# Design review: a minibinder against a RelE/ParE family toxin

The starting design is a 65-residue minibinder that lays its third helix across helices and strands of its target, a type II toxin-antitoxin system RelE/ParE family toxin from Desulfovibrionales.

Target sequence: MAGDDAAWAVGFTRRAEEDLRGIFAFLSENDGPDIAEAILEKFVRARDSLKELPDRGRIPPELQRVNILSYREIQVAPYRVIYQVNKAAREVYIHVVADGRRNFTELLRERLLMPPVSG

Starting design: MMSNKEYIKEIRKIAEEQKGKGVDPEEIEKLVELAKDDEEKLKNILVYLRLVALKNDGRSRMARR

This is the structural model for those sequences.
């Protein structure tokens, strides 16, 4: 066995799971199961790549601009997948999955930078 | 071309793999019986199970610290 074969665990936050549910509800309603399946395969392959190469993603330009360097992104066109690497736990956490044509400056500010509101 | 038998086989495989992670294979089998001759229904079941598998793989619950 060459090198470390311990793959990284890749998971979704609760908010990112809601993102996926909404995307696939839309695809199934509007494009049907064949298209939904094709897109799902792309998400699976992209997620699997993070198990091997957690640092492959770039820093989102919207966050780099404000000197926030702790998130990375990969793309499953037309979607952007925003994630964070926890090296101590060997875990990748996907925080946002959204259509890349949206205004990500405001989206990422609201999802990643604002404190949670209790209640 | 994929047959309904091939879709059913894949559905059963994934349902068993996801057993106890929000999927009950016996309930999935009931859906398969209801959909046996309807390819589109079988495809929809498969997409659903593959989405569940994607969310469950590794760690599906995230802890924020």

Early in that helix, binder E40, K43 and N44 gather around target P33, and K43 forms a salt bridge with target D34. Binder V47 rests on target A36 and E37, while binder R50 pairs with target E37 and E41. Further along, binder L51 meets target F24 and L40, binder L54 meets target F12, V44 and R47, and binder K55 lies against target E17. Binder D57 pairs with target R47 and K51, and binder M62 reaches the strands.

Every structure and binding outcome here is a prediction, with no experimental measurement behind it. Each mutant is compared with its parent, the best design so far.

## 1. Position 54

With L to F at position 54, the interface is predicted to become much stronger. The ring keeps leucine's contacts, including a backbone hydrogen bond to target R47, and also reaches target L40 and F43. It probably fills this hydrophobic pocket more completely. Nearby, binder K55 gains target L20 and binder R50 loses target L40. This mutant becomes the parent.

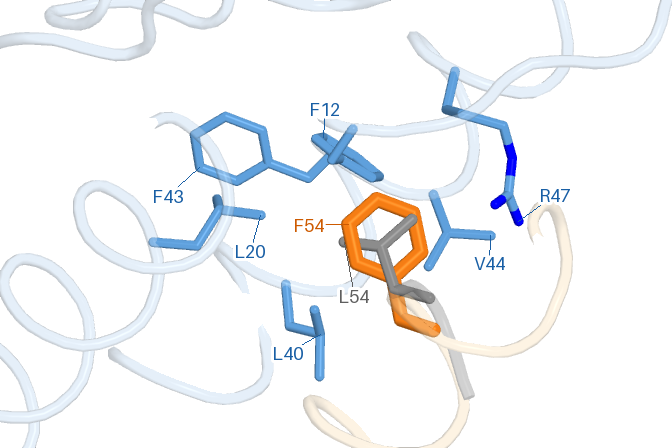
L to F at position 54, with the old side chain gray, the new one orange, and target residues including F12, L40 and F43 blue. Throughout, dashed lines are the polar contacts of just the one model drawn; the text follows the consensus of the predictions, so the two can differ.

## 2. Positions 54, 57 and 64

This mutant combines F to P at position 54, D to E at position 57 and R to Q at position 64, and its predicted binding is far weaker than the parent's. No reliable bound arrangement emerges. Proline removes the pocket-filling ring and tends to break helices, making it the likeliest cause, though it is not tested alone.

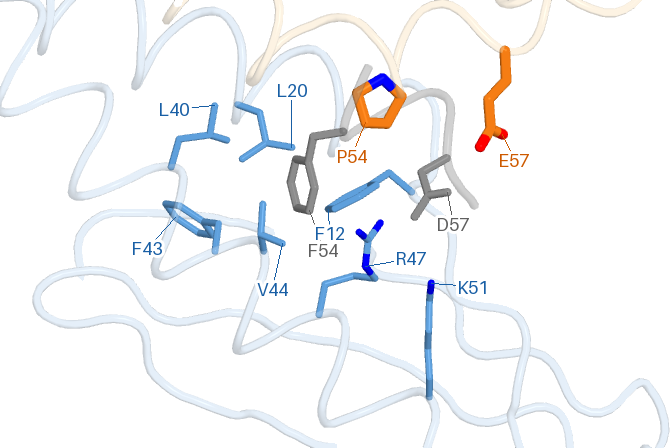
F to P at position 54 and D to E at position 57, overlaid on the parent's pose near target F12, R47 and K51.

## 3. Position 65

R to M at position 65 leaves the binder's predicted hold about as it was. Arginine only grazes target T13 and Y93, and methionine only grazes target R14, so this terminal residue seems to contribute little. The parent stays.

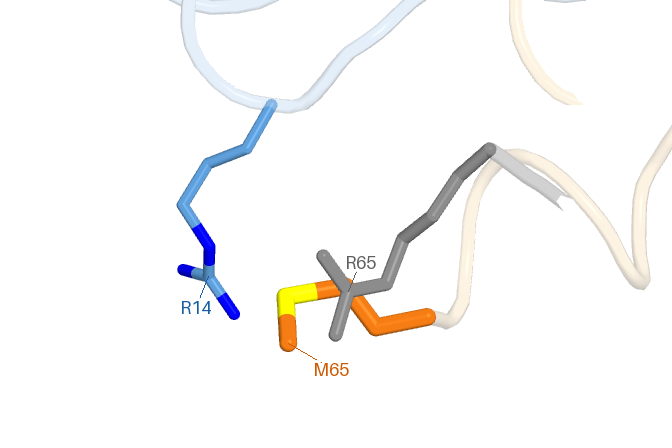
R to M at position 65 near target R14, with the parent overlaid on the new pose.

## 4. Position 44

With N to D at position 44, the computed interaction suffers badly. Asparagine rests against target P33, whereas the mutant cannot be placed with confidence. Target D34 and E37 make this region acidic and may repel the added negative charge.

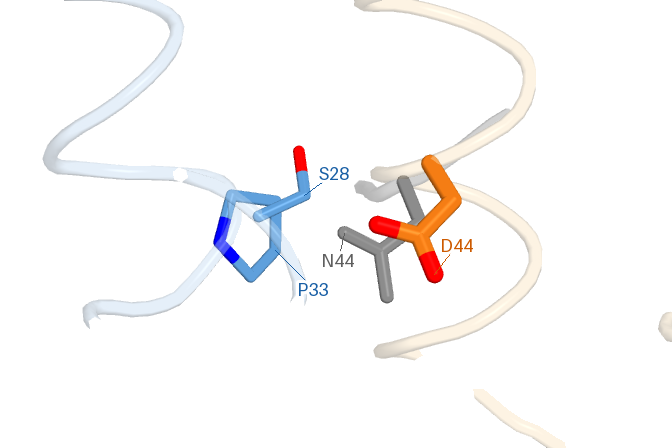
N to D at position 44, beside target S28 and P33.

## 5. Positions 47, 51 and 54

Under V to R at position 47, L to Y at position 51 and F to V at position 54, the interface is expected to become far weaker. In the parent, these residues cover a stretch from target P33 past F24 to the F12 pocket; the mutant has no dependable pose. Adding polar bulk while shrinking the pocket residue plausibly spoils the fit, but the effects cannot be separated.

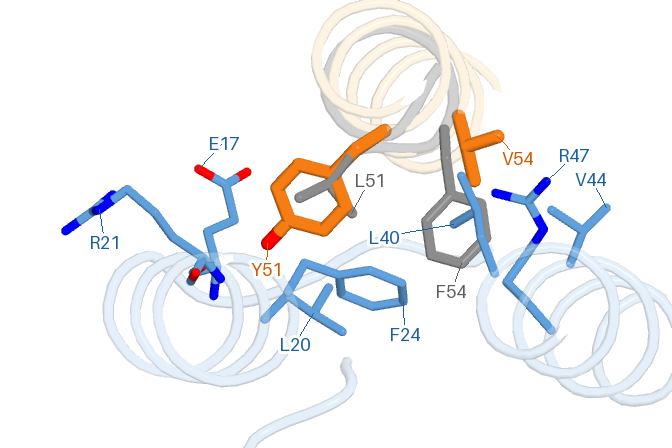
F to V at position 54 and L to Y at position 51, overlaid on the parent's pose near target L20, F24 and L40.

## 6. Positions 44, 57 and 61

Here the mutant carries N to K at position 44, D to E at position 57 and R to A at position 61, and its predicted binding is stronger than the parent's. Binder K44 still touches target P33, and position 61 still only brushes target A9 and E91. Binder E57 keeps the salt bridges to target R47 and K51 and, in this model, avoids target D48. Binder F54 gains target L20, while binder M62 loses target V10 and G11.

Lysine may suit the acidic surroundings, and glutamate offers more reach and better helix propensity than aspartate. No substitution can be credited alone, and all three carry forward.

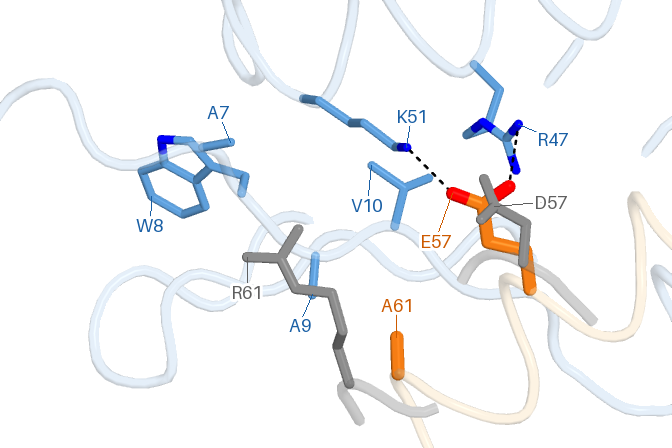
D to E at position 57 and R to A at position 61, with target A9, V10, R47 and K51.

## 7. Positions 43, 47 and 65

K to R at position 43, V to I at position 47 and R to L at position 65 leave the modelled hold much looser. Binder R43 adds a salt bridge to target E37, binder I47 keeps valine's partners, and binder L65 settles against target T13 and Y93. Some packing on target P33 and D34 is lost, but the contacts do not explain so large a drop.

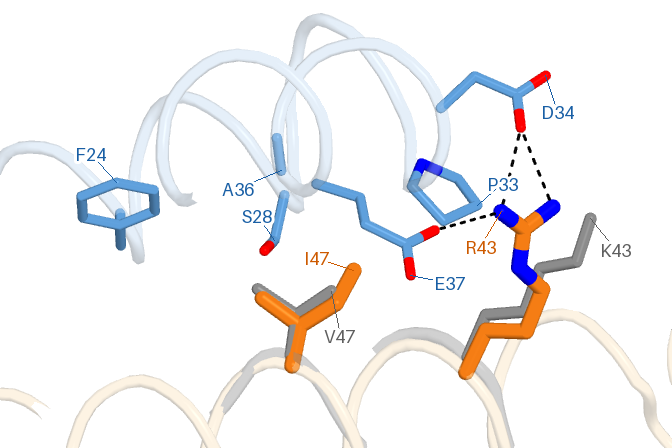
V to I at position 47 and K to R at position 43, with target P33, D34, A36 and E37.

## 8. Position 62

With M to I at position 62, the predicted interaction is essentially unaffected. Methionine lies against target F12 and Y93, and isoleucine against target G11, E91 and Y93. The trade appears even, and methionine stays.

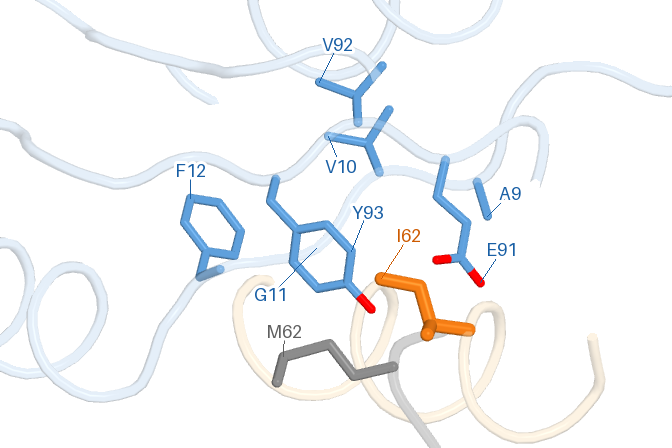
M to I at position 62, with target G11, F12, E91 and Y93.

## 9. Position 47

Under V to N at position 47, the interface is predicted to weaken. Valine packs against target P33, A36 and E37. Asparagine hydrogen-bonds to the target's P33 backbone but gives up A36, and binder L51 loses target L20. The new bond probably fails to repay the cost of taking a polar amide out of water.

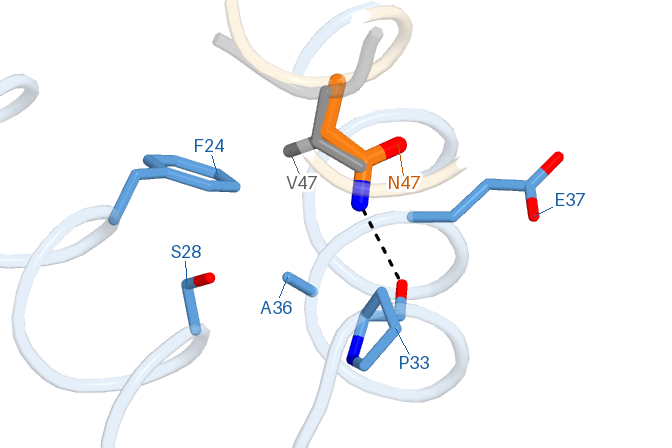
V to N at position 47, facing target P33, A36 and E37.

## 10. Position 47

The substitution here is V to A at position 47, and computed binding is far weaker than the parent's. No trustworthy pose is found. Alanine favors helices, so the likelier problem is that a lone methyl group cannot replace valine's packing around target A36.

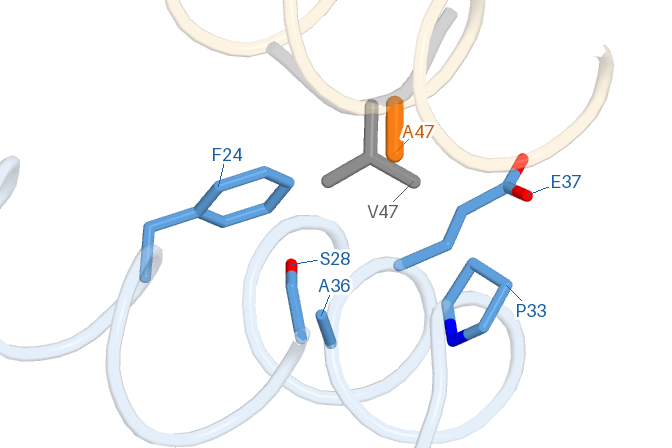
V to A at position 47, with target P33, A36 and E37.

## 11. Position 55

K to I at position 55 makes the predicted hold tighter. Isoleucine keeps lysine's contacts with target E17 and L20 and adds target R21. A nonpolar side chain probably suits target L20 and the aliphatic stem of R21, and it removes a positive charge near that arginine. Elsewhere, binder M62 regains target V10 and G11, although binder R59 now approaches the like-charged target R21. This mutant becomes the parent.

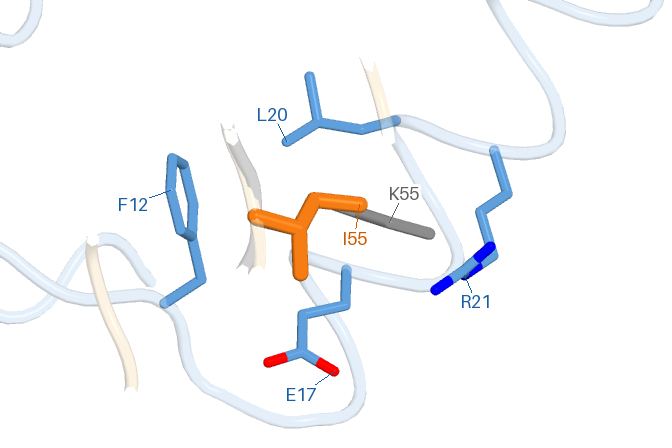
K to I at position 55, with target E17, L20 and R21.

## 12. Position 62

When M to I at position 62 is made in the new parent, the modelled interaction is again about the same. Either side chain covers target A9, V10, G11, E91 and Y93, suggesting that this surface accepts either shape. The substitution is not kept.

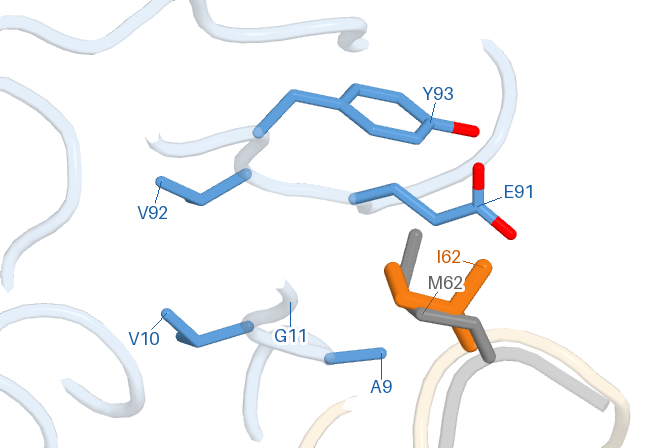
M to I at position 62, over target A9, V10, G11 and Y93.

## 13. Position 47

With V to N at position 47 in this parent, the interface is again expected to become weaker. Asparagine once more trades packing on target A36 for a hydrogen bond to the target's P33 backbone, and binder K43 loses its packing against target D34. The repeat supports a preference for nonpolar contact here.

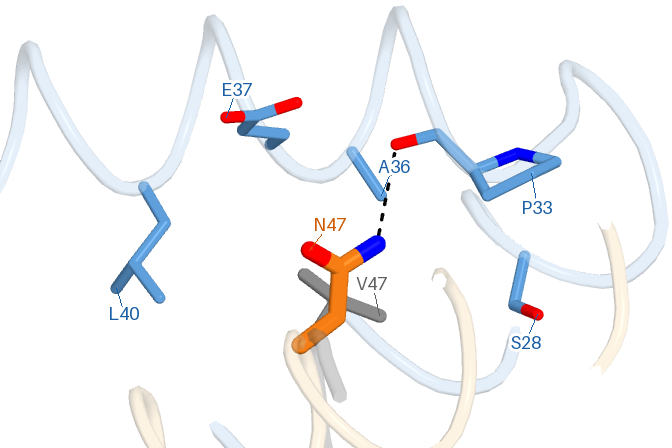
V to N at position 47, among target P33, A36, E37 and L40.

## 14. Position 47

This mutant has V to W at position 47, and its predicted binding falls far below the parent's. Tryptophan keeps target A36 and E37 and adds target F24, S28 and P33, but binder L51 loses target L20. Despite its wider reach, the bulky ring may keep the rest of the helix from seating well.

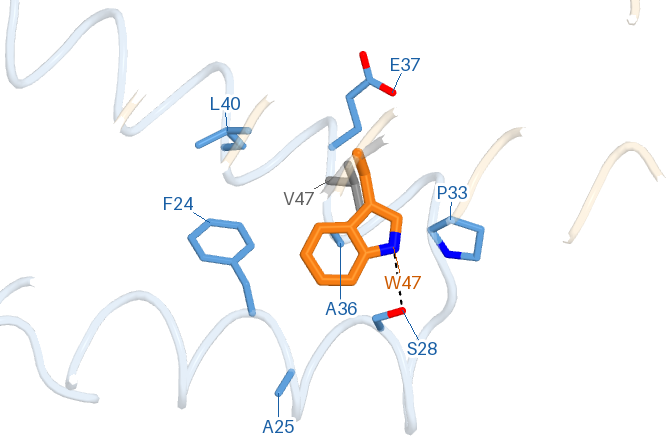
V to W at position 47, with target F24, S28, P33 and A36.

## 15. Positions 47, 54 and 55

V to F at position 47, F to W at position 54 and I to F at position 55 leave the computed hold far looser. Binder F47 adds target F24 and L40, binder W54 stays in the pocket but loses target L20, and binder F55 adds target F12. Between them, binder L51 loses target L20 and L40. Crowding is plausible, though this mutant cannot show which ring is responsible.

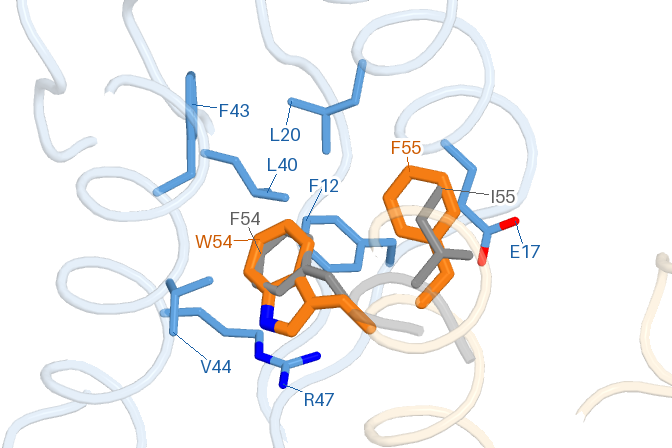
F to W at position 54 and I to F at position 55, with target F12, L20 and L40.

## 16. Positions 51, 54 and 61

With L to F at position 51, F to L at position 54 and A to Q at position 61, the predicted interaction suffers heavily. Binder F51 loses target L40, binder L54 retains only target F12, and binder I55 slips off target L20 and R21. A hydrogen bond from binder Q61 to the target's V10 backbone apparently cannot compensate. Poorer pocket filling would agree with mutant 1, but the other substitutions may contribute.

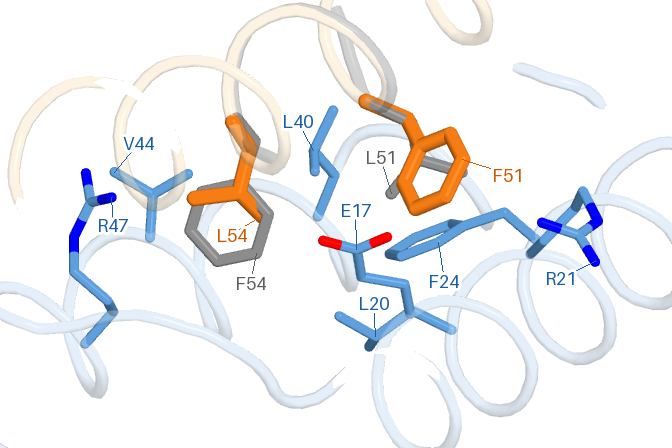
F to L at position 54 and L to F at position 51, with target L20, F24, L40 and V44.

## 17. Position 54

Under F to W at position 54 alone, the modelled interface becomes neither clearly stronger nor weaker. Tryptophan keeps all of phenylalanine's partners and adds a backbone hydrogen bond to target R47, while binder I55 loses target R21. The pocket seems to accept either ring, which points to the other substitutions, or the combination, in mutant 15. Phenylalanine stays.

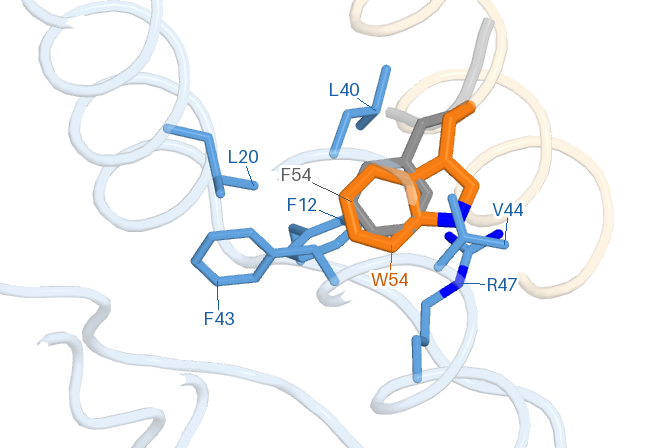
F to W at position 54, among target F12, L40, F43 and R47.

## 18. Positions 57, 58 and 65

This mutant joins E to R at position 57, G to F at position 58 and R to G at position 65, and its predicted binding is far weaker than the parent's. Binder R57 loses the salt bridges to target R47 and K51 and puts a like charge beside R47. Binder F58 presses on target V10, G11, F12 and R47, where glycine made scant contact, and binder G65 has no stable partner. Binder L51 also loses target L40. Charge repulsion, crowding or both could be responsible.

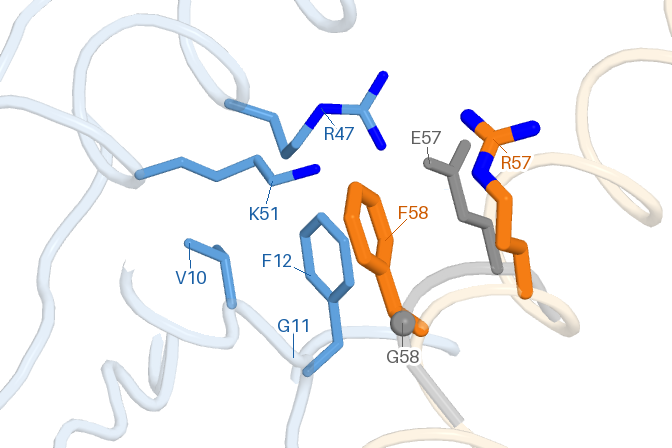
G to F at position 58 and E to R at position 57, with target V10, G11, R47 and K51.

## The best design and what the target wants

Mutant 11 is the best design, with a confidently modelled interface and far stronger predicted binding than the start. It carries N to K at position 44, L to F at position 54, K to I at position 55, D to E at position 57 and R to A at position 61.

Final sequence: MMSNKEYIKEIRKIAEEQKGKGVDPEEIEKLVELAKDDEEKLKKILVYLRLVAFINEGRSAMARR

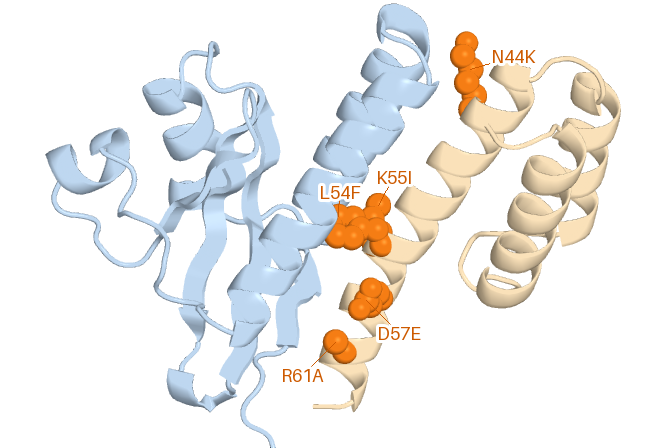
The whole final complex, with the target pale blue, the binder pale orange and side chains that differ from the start as orange spheres.

The predictions favor a helix with a closely fitted hydrophobic face. Binder position 54 wants an aromatic ring, F or W, in the pocket lined by target F12, L20, L40, F43 and V44. Position 55 does better with isoleucine than lysine against target L20 and R21. Position 47 favors valine, since smaller, polar and much larger replacements each fare worse alone. Binder L51 is never varied alone, but its contacts with target L20 or L40 often disappear in poorer mutants.

Around that face, the predictions favor complementary charge: binder K43 and R50 opposite target D34 and E37, and an acid at binder position 57 opposite target R47 and K51, even though target D48 lies close in the final model. Binder position 62 accepts M or I on the strands, and position 65 accepts R or M. The changes to avoid are aspartate at binder position 44 and a large change of size at 47. On the less certain evidence of combined substitutions, the predictions also disfavor proline or valine at 54, a positive charge at 57 and bulk at 58.